# Mutating a helical minibinder against UPF0235 protein UR30_C0007G0024

The site on the bacterial UPF0235 protein UR30_C0007G0024 posed a mixed chemical problem. Its strands and adjoining loop put leucines and a tyrosine among basic side chains, hydroxyls and backbone amides, so a binder had to cover greasy surface without stranding polar groups. All structures and binding outcomes here were computed, not measured.

Target sequence: MLEKLKNHLASNSPTYLRVKVIPKSTKTEIVEILDDETIKIRLNAAPEKGKANIELIAYLSKTFKIPKNNITIISGHATPLKLIKII

Starting binder: SSLAERARERNRARDQEIALGFIVGALRSVDDLEQLIADIEDYLFGLEGFASLPEARRRRLYAIVERRIESSPGSQRRRIADALESGKERVARQ

Predicted starting complex, target first:
């Protein structure tokens, strides 16, 4: 499943990801991918404005080998459920 | 120049439509009351540029929440309605 997503991102632009975040965790990682394709990610970050978003973008950048400038939160900046655009 | 400007506007419009579809899907599919309220307050009403949407478009989004209110247990309806009304009042102040 994760490998399938990595392959999709390598071949398609733009891609939109539905991501649900859980802040205040001891580790940043993908926890599961739900039936509706929502990617659940725990974050080692405080829930405050911007801190969780910065950690999320850094994690996606590292995990999928995508420049941070190519990753944009287009909905859900202040909410746990986020829509992420990747180009 | 003008080609670049049109491309940027097309991209913004596409992103907005994708985001609105995403919000509609979240509002229709969420089962947990606390998550629904959070989605209304922060997700729907936190959308960048929501107040600038045509009024008819905003009304259609409100109708989706209203249908969720009507399909919810009576004990939950007031809380969902309060979230919707609070967001509407914030938009009216803009």
């Amino acid at each position: 499943m994760l490998e399938k997503l990595k392959n999709h991102l390598a071949s398609n632009s733009p891609t939109y990801l539905r991501v649900k975040v859980i802040p205040k965790s001891t580790k940043t990682e993908i926890v599961e991918i739900l039936d509706d394709e929502t990617i659940k990610i725990r974050l080692n970050a405080a829930p405050e404005k911007g801190k969780a978003n910065i950690e999320l973008i850094a994690y996606l950048s590292k995990t999928f080998k995508i420049p941070k400038n190519n990753i944009t939160i287009i909905s859900g900046h202040a909410t746990p459920l986020k829509l992420i655009k990747i180009i | 120049s003008s080609l670049a400007e049109r491309a940027r506007e097309r991209n913004r419009a596409r992103d907005q439509e994708i985001a609105l579809g995403f919000i509609v899907g979240a509002l229709r599919s969420v089962d947990d009351l606390e998550q629904l309220i959070a989605d209304i307050e922060d997700y729907l009403f936190g959308l960048e540029g929501f107040a600038s949407l045509p009024e008819a478009r905003r009304r259609r989004l409100y109708a989706i929440v209203e249908r969720r209110i009507e399909s919810s247990p009576g004990s939950q309806r007031r809380r969902i309605a309060d979230a919707l009304e609070s967001g509407k009042e914030r938009v009216a102040r803009q």

Initially, binder helix 1 laid D15, I18 and F22 across the target's strands, while D42 and Y43 on helix 2 met the loop around target T79. Each variant was built on and compared with the best design so far, called the working design. All mutations were in the binder.

## N11E and I18V

All told, the N11E/I18V variant was predicted to bind more strongly. On helix 1, N11 had no steady contact, whereas E11 formed a salt bridge with target K85. V18 kept the isoleucine's contact with target Y16 and also reached target L83. Either charge pairing or a better fit could have helped, and both mutations entered the working design.

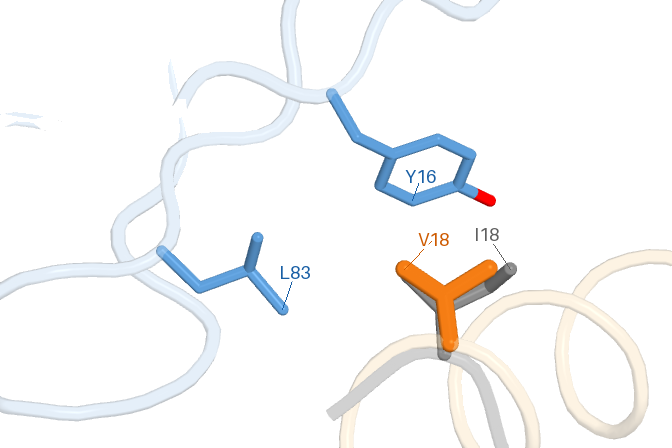
I18V beside target Y16 and L83, with the old side chain gray, the new one orange and target residues blue. Here and below, any dashes link polar atoms that lie close in one sampled model; the text goes by what most predictions agree on, which may be fewer bonds.

## A26Q and Y43D

Against the working design, A26Q with Y43D came out better in the predictions. On helix 1, Q26 reached target L81, where alanine had made no lasting contact. On helix 2, Y43 had lain against target G76 and T79, hydrogen bonding to T79 and the L81 backbone; D43 bonded to the G76 backbone instead. Binder D42 lost its hold on target G76, H77 and A78. The contacts did not clearly explain the net gain, but both mutations were carried forward.

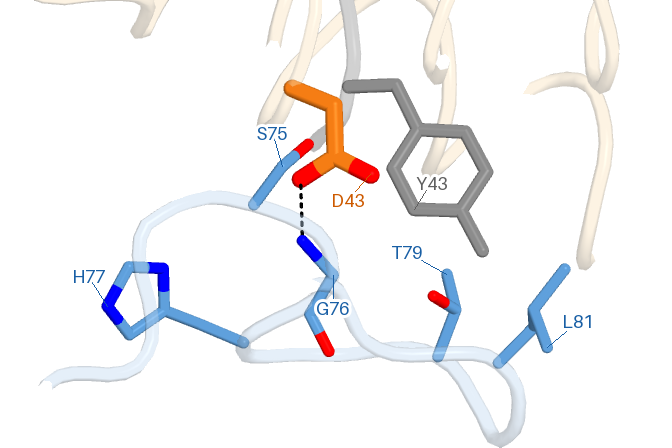
Y43D with target S75, G76, H77, T79 and L81.

## D39V

Once D39V was made, the modelled interaction was strengthened. This helix 2 position only grazed target T79 before and after, so the effect may have been indirect. Binder Q26 gained hydrogen bonds to target T79 and the L81 backbone, and binder D15 settled against target Y16, although binder F22 left target R18. Removing a charge near the loop may have eased the fit. V39 joined the working design.

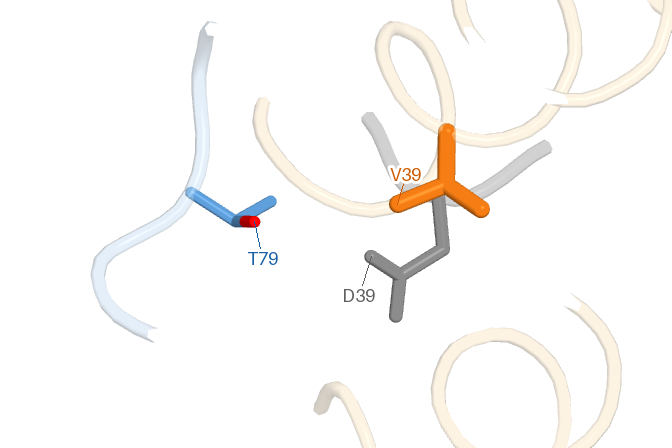
D39V near target T79.

## Q26V

Overall, the Q26V variant was predicted to bind more weakly. Glutamine had hydrogen bonded to target T79 and the L81 backbone, while valine merely brushed L81. A shorter side chain with no amide cannot make those bonds, which probably explained the loss. Q26 stayed.

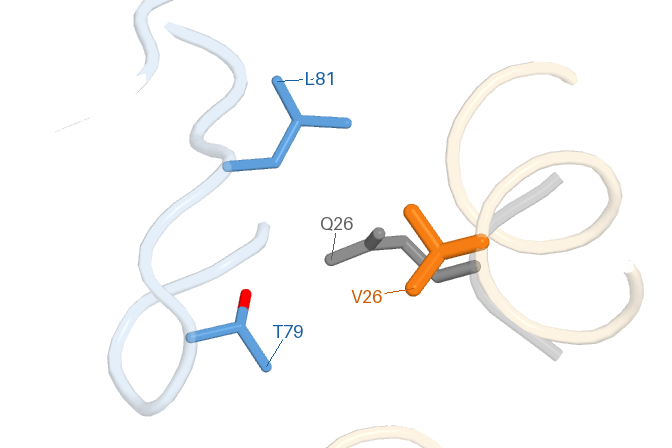
Q26V beside target T79 and L81.

## V18W

Compared with the working design, V18W was computed to be about equivalent. Tryptophan covered target Y16 and L83 just as valine had. Binder R14 gained a hydrogen bond to target Y16, and binder Q26 lost its bond to the target L81 backbone. The extra bulk apparently fitted without adding much, and V18 was retained.

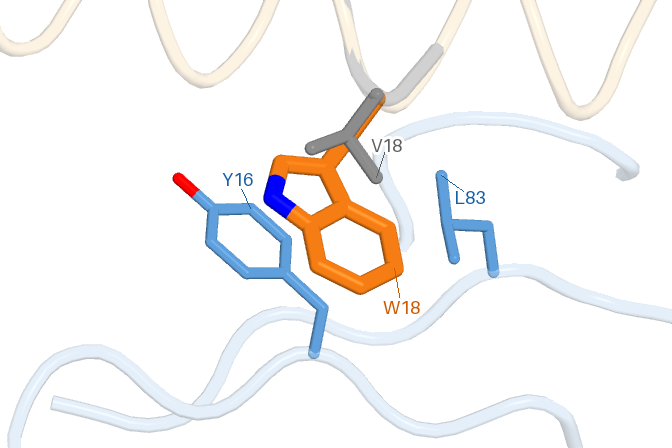
V18W with target Y16 and L83.

## D15W

With D15W in place, the predicted interaction was badly undermined. On helix 1, aspartate had hydrogen bonded to target Y16 and formed a salt bridge with target K85. Tryptophan still touched both and bonded to Y16 through its own backbone, but offered no charge, and binder E11 lost its salt bridge too. Leaving the lysine without an acidic partner likely outweighed new hydrogen bonds from binder D43 to target S75 and H77. The mutation was dropped.

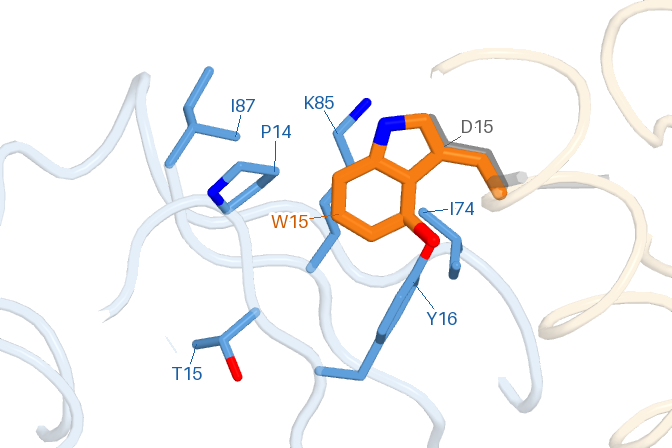
D15W among target P14, T15, Y16, I74, K85 and I87.

## Q26D and Q35E

Taken together, Q26D and Q35E were expected to make binding far weaker. D26 only skimmed target T79 and L81, losing the glutamine's hydrogen bonds. On helix 2, Q35 had rested on target T79 and P80, and E35 kept only P80. Aspartate, like valine, may have been too short at position 26, though the added negative charges could also have hurt. Neither mutation was kept.

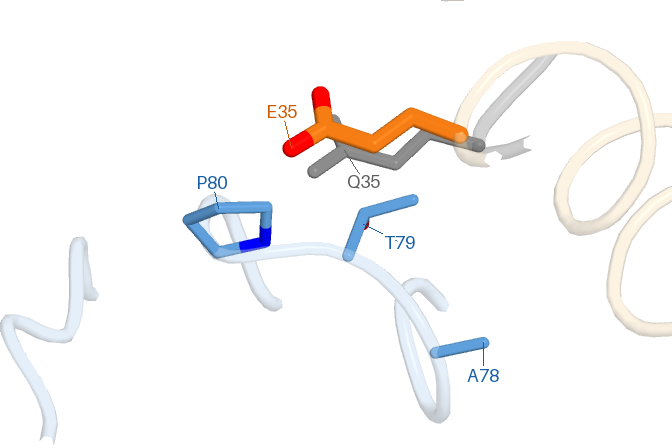
Q35E beside target A78, T79 and P80.

## E11D

Set against the working design, E11D left predicted binding about the same. The shorter acid lost the salt bridge to target K85 and found no other steady contact. That suggested the bridge was dispensable, perhaps because binder D15 already paired with the same lysine. E11 remained.

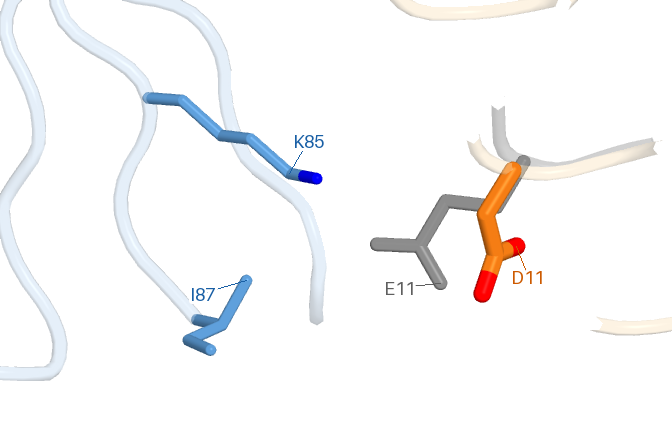
E11D near target K85 and I87.

## R14N

After R14N, the modelled interaction was essentially preserved. On helix 1, arginine had leaned on target Y16, which asparagine hardly reached. This contact seemed to contribute little, and the working design kept R14.

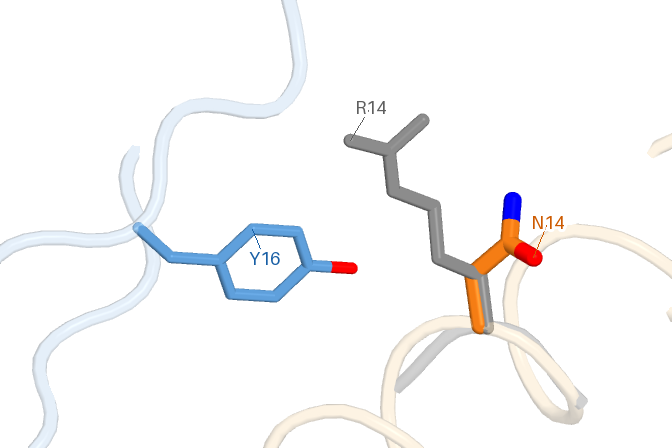
R14N beside target Y16.

## R14Y and F22V

The R14Y/F22V variant was predicted to bind far more weakly. Y14 maintained the contact with target Y16. F22 had nestled against target S75, L81, K82 and L83, whereas valine reached only target R18 and L83. Binder Q26 also lost its backbone bond to target L81, and binder Q35 left target T79. Losing the phenyl ring was the likelier cause, although this pair did not isolate it. Both mutations were discarded.

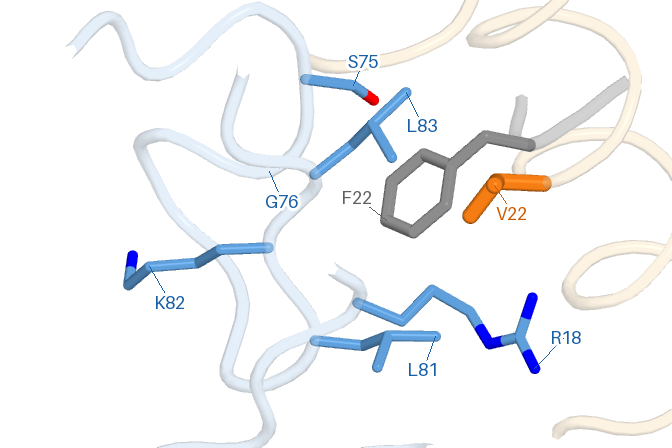
F22V with target R18, S75, G76 and L81 to L83.

## E11Q and F22S

Relative to the working design, E11Q with F22S fared far worse in the predictions. Q11 still touched target K85 but exchanged the salt bridge for a hydrogen bond to target Y16. S22 kept only a glancing contact with target L83, and binder Q26 lost its bond to the target backbone. Since E11D had shed the same bridge harmlessly, the small, polar serine was the stronger suspect. Neither change was adopted.

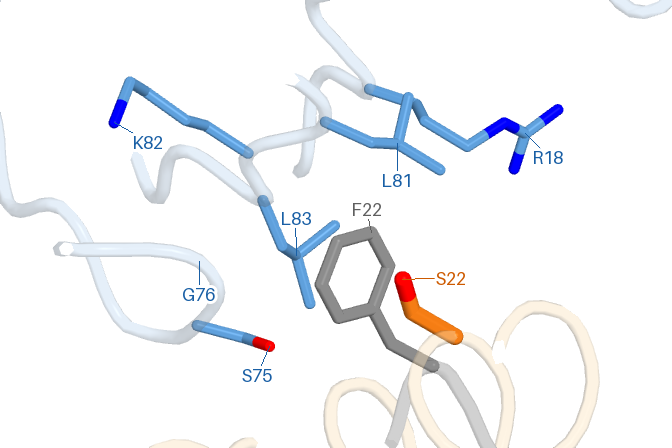
F22S facing target R18, S75, G76 and L81 to L83.

## F22N and Q35L

Once F22N and Q35L were made, the computed interaction was severely weakened. L35 covered target T79 and P80 as glutamine had. N22 hydrogen bonded to target S75 but gave up the ring's packing, and binder Q26 lost its bond to target L81. A polar contact was probably poor compensation for uncovering the leucines. The working design was unchanged.

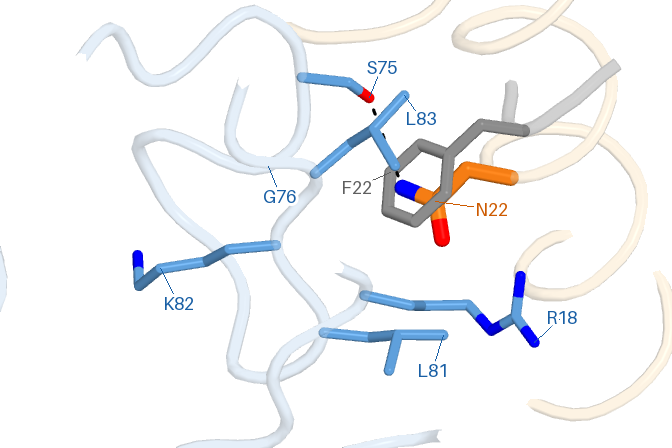
F22N near target R18, S75, G76 and L81 to L83.

## R14L

On balance, the R14L variant was predicted to bind much as the working design did. Leucine took over the arginine's contact with target Y16, suggesting again that a positive charge was unnecessary here. It was not carried forward.

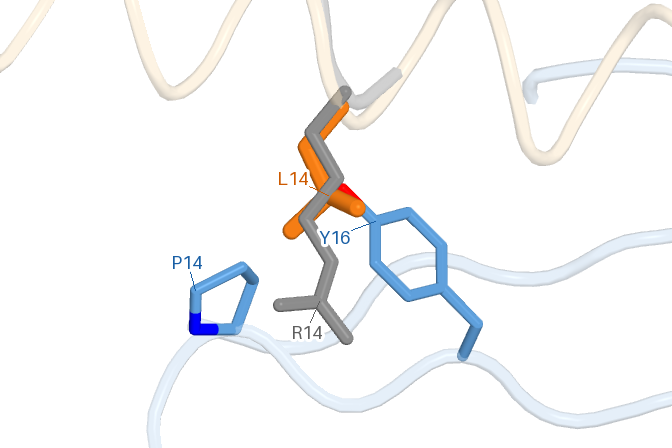
R14L beside target P14 and Y16.

## A19L and D43H

Next to the working design, A19L with D43H was computed to be far worse. On helix 1, A19 had scarcely met target L83, while leucine pressed against target S75 and L83. H43 traded the aspartate's bond to the target G76 backbone for bonds to S75 and T79. Meanwhile, binder Q26 lost its hydrogen bonds to the target, and binder Q35 left target T79. The larger residues may have shifted the binder on the loop, but neither could be blamed alone. Both were dropped.

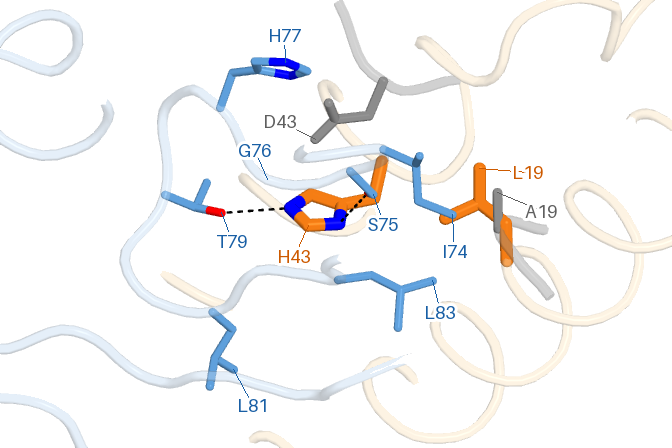
D43H and A19L with target I74 to H77, T79, L81 and L83.

## R14M and F22E

With R14M and F22E introduced, the predicted interaction was greatly undermined. M14 stayed on target Y16. E22 formed a salt bridge with target R18 and touched L83, but abandoned target S75, L81 and K82. The hydrogen bonds from binder Q26 and the contact between binder Q35 and target T79 also went. A carboxylate probably suited this greasy patch poorly, even with a partner charge nearby. Neither mutation was retained.

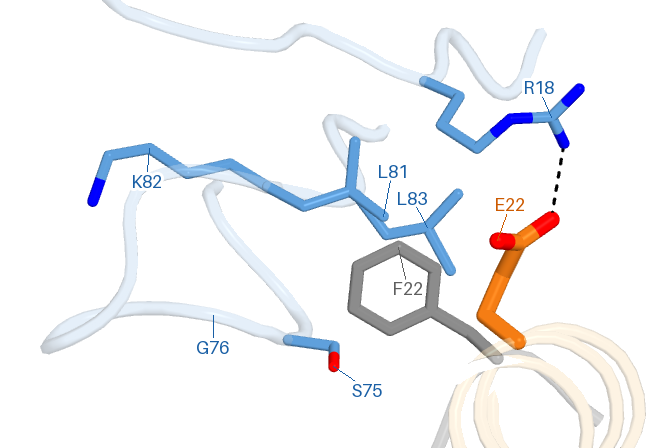
F22E beside target R18, S75, G76 and L81 to L83.

## F22L

All told, the F22L variant was predicted to bind more weakly. Leucine held target L81 and L83 and picked up R18, but lost S75 and K82. Binder Q26 again lost its hydrogen bonds, and new contacts from binder D15 to target I74 and binder D43 to target T79 apparently did not compensate. This single mutation suggested that the ring's size and shape mattered beyond hydrophobicity. F22 stayed.

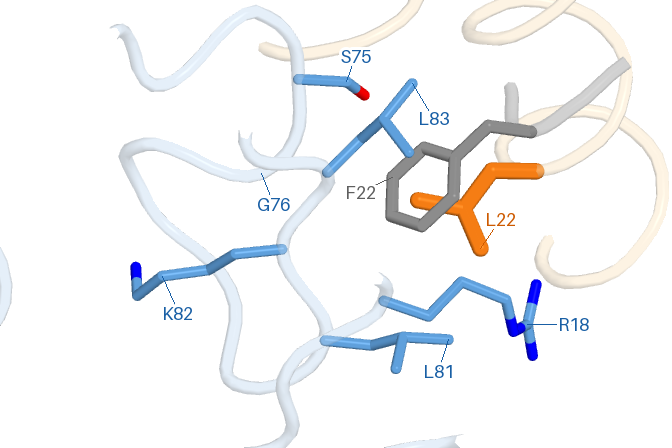
F22L with target R18, S75, G76 and L81 to L83.

## E11W and A19W

Against the working design, E11W with A19W gave far worse predicted binding. W11 left target K85 for target P14, W19 only brushed target S75 and L83 despite its size, and binder Q26 lost its bond to the target L81 backbone. Bulk at position 19 may have been disruptive, but the contacts did not settle the cause. Both mutations were rejected.

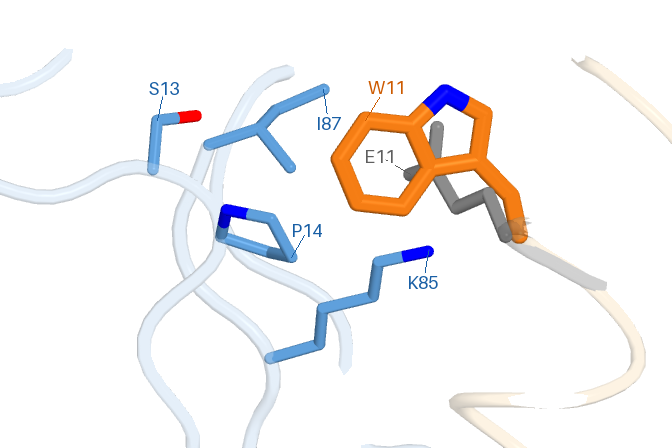
E11W among target S13, P14, K85 and I87.

## N11E, I18V, A26Q, D39V and Y43D together

The best design overall was the one completed by D39V. It was predicted to bind far better than the start, and its interface was modelled with confidence.

Final binder: SSLAERARERERARDQEVALGFIVGQLRSVDDLEQLIAVIEDDLFGLEGFASLPEARRRRLYAIVERRIESSPGSQRRRIADALESGKERVARQ

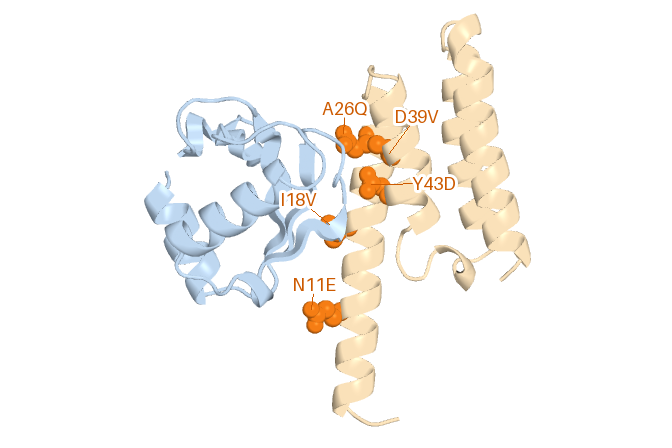
The final complex, with the target pale blue, the binder pale orange and side chains that differ from the start as orange spheres.

## What this target wanted from a binder

The predictions favored phenylalanine at binder position 22 over target L81 and L83, aspartate at 15 to pair with target K85 and Y16, and glutamine at 26 to hydrogen bond with target T79 and the L81 backbone. On helix 2, they preferred valine to aspartate at 39. Binder Q35 and D43 met the target loop, although neither was varied alone.

The binder's other sampled contacts near target Y16 and K85 were more forgiving: either acid served at 11, arginine, asparagine or leucine at 14, and valine or tryptophan at 18. The predictions argued against smaller or polar residues at 22, shorter ones at 26, tryptophan at 15 and, less certainly, bulk at 19.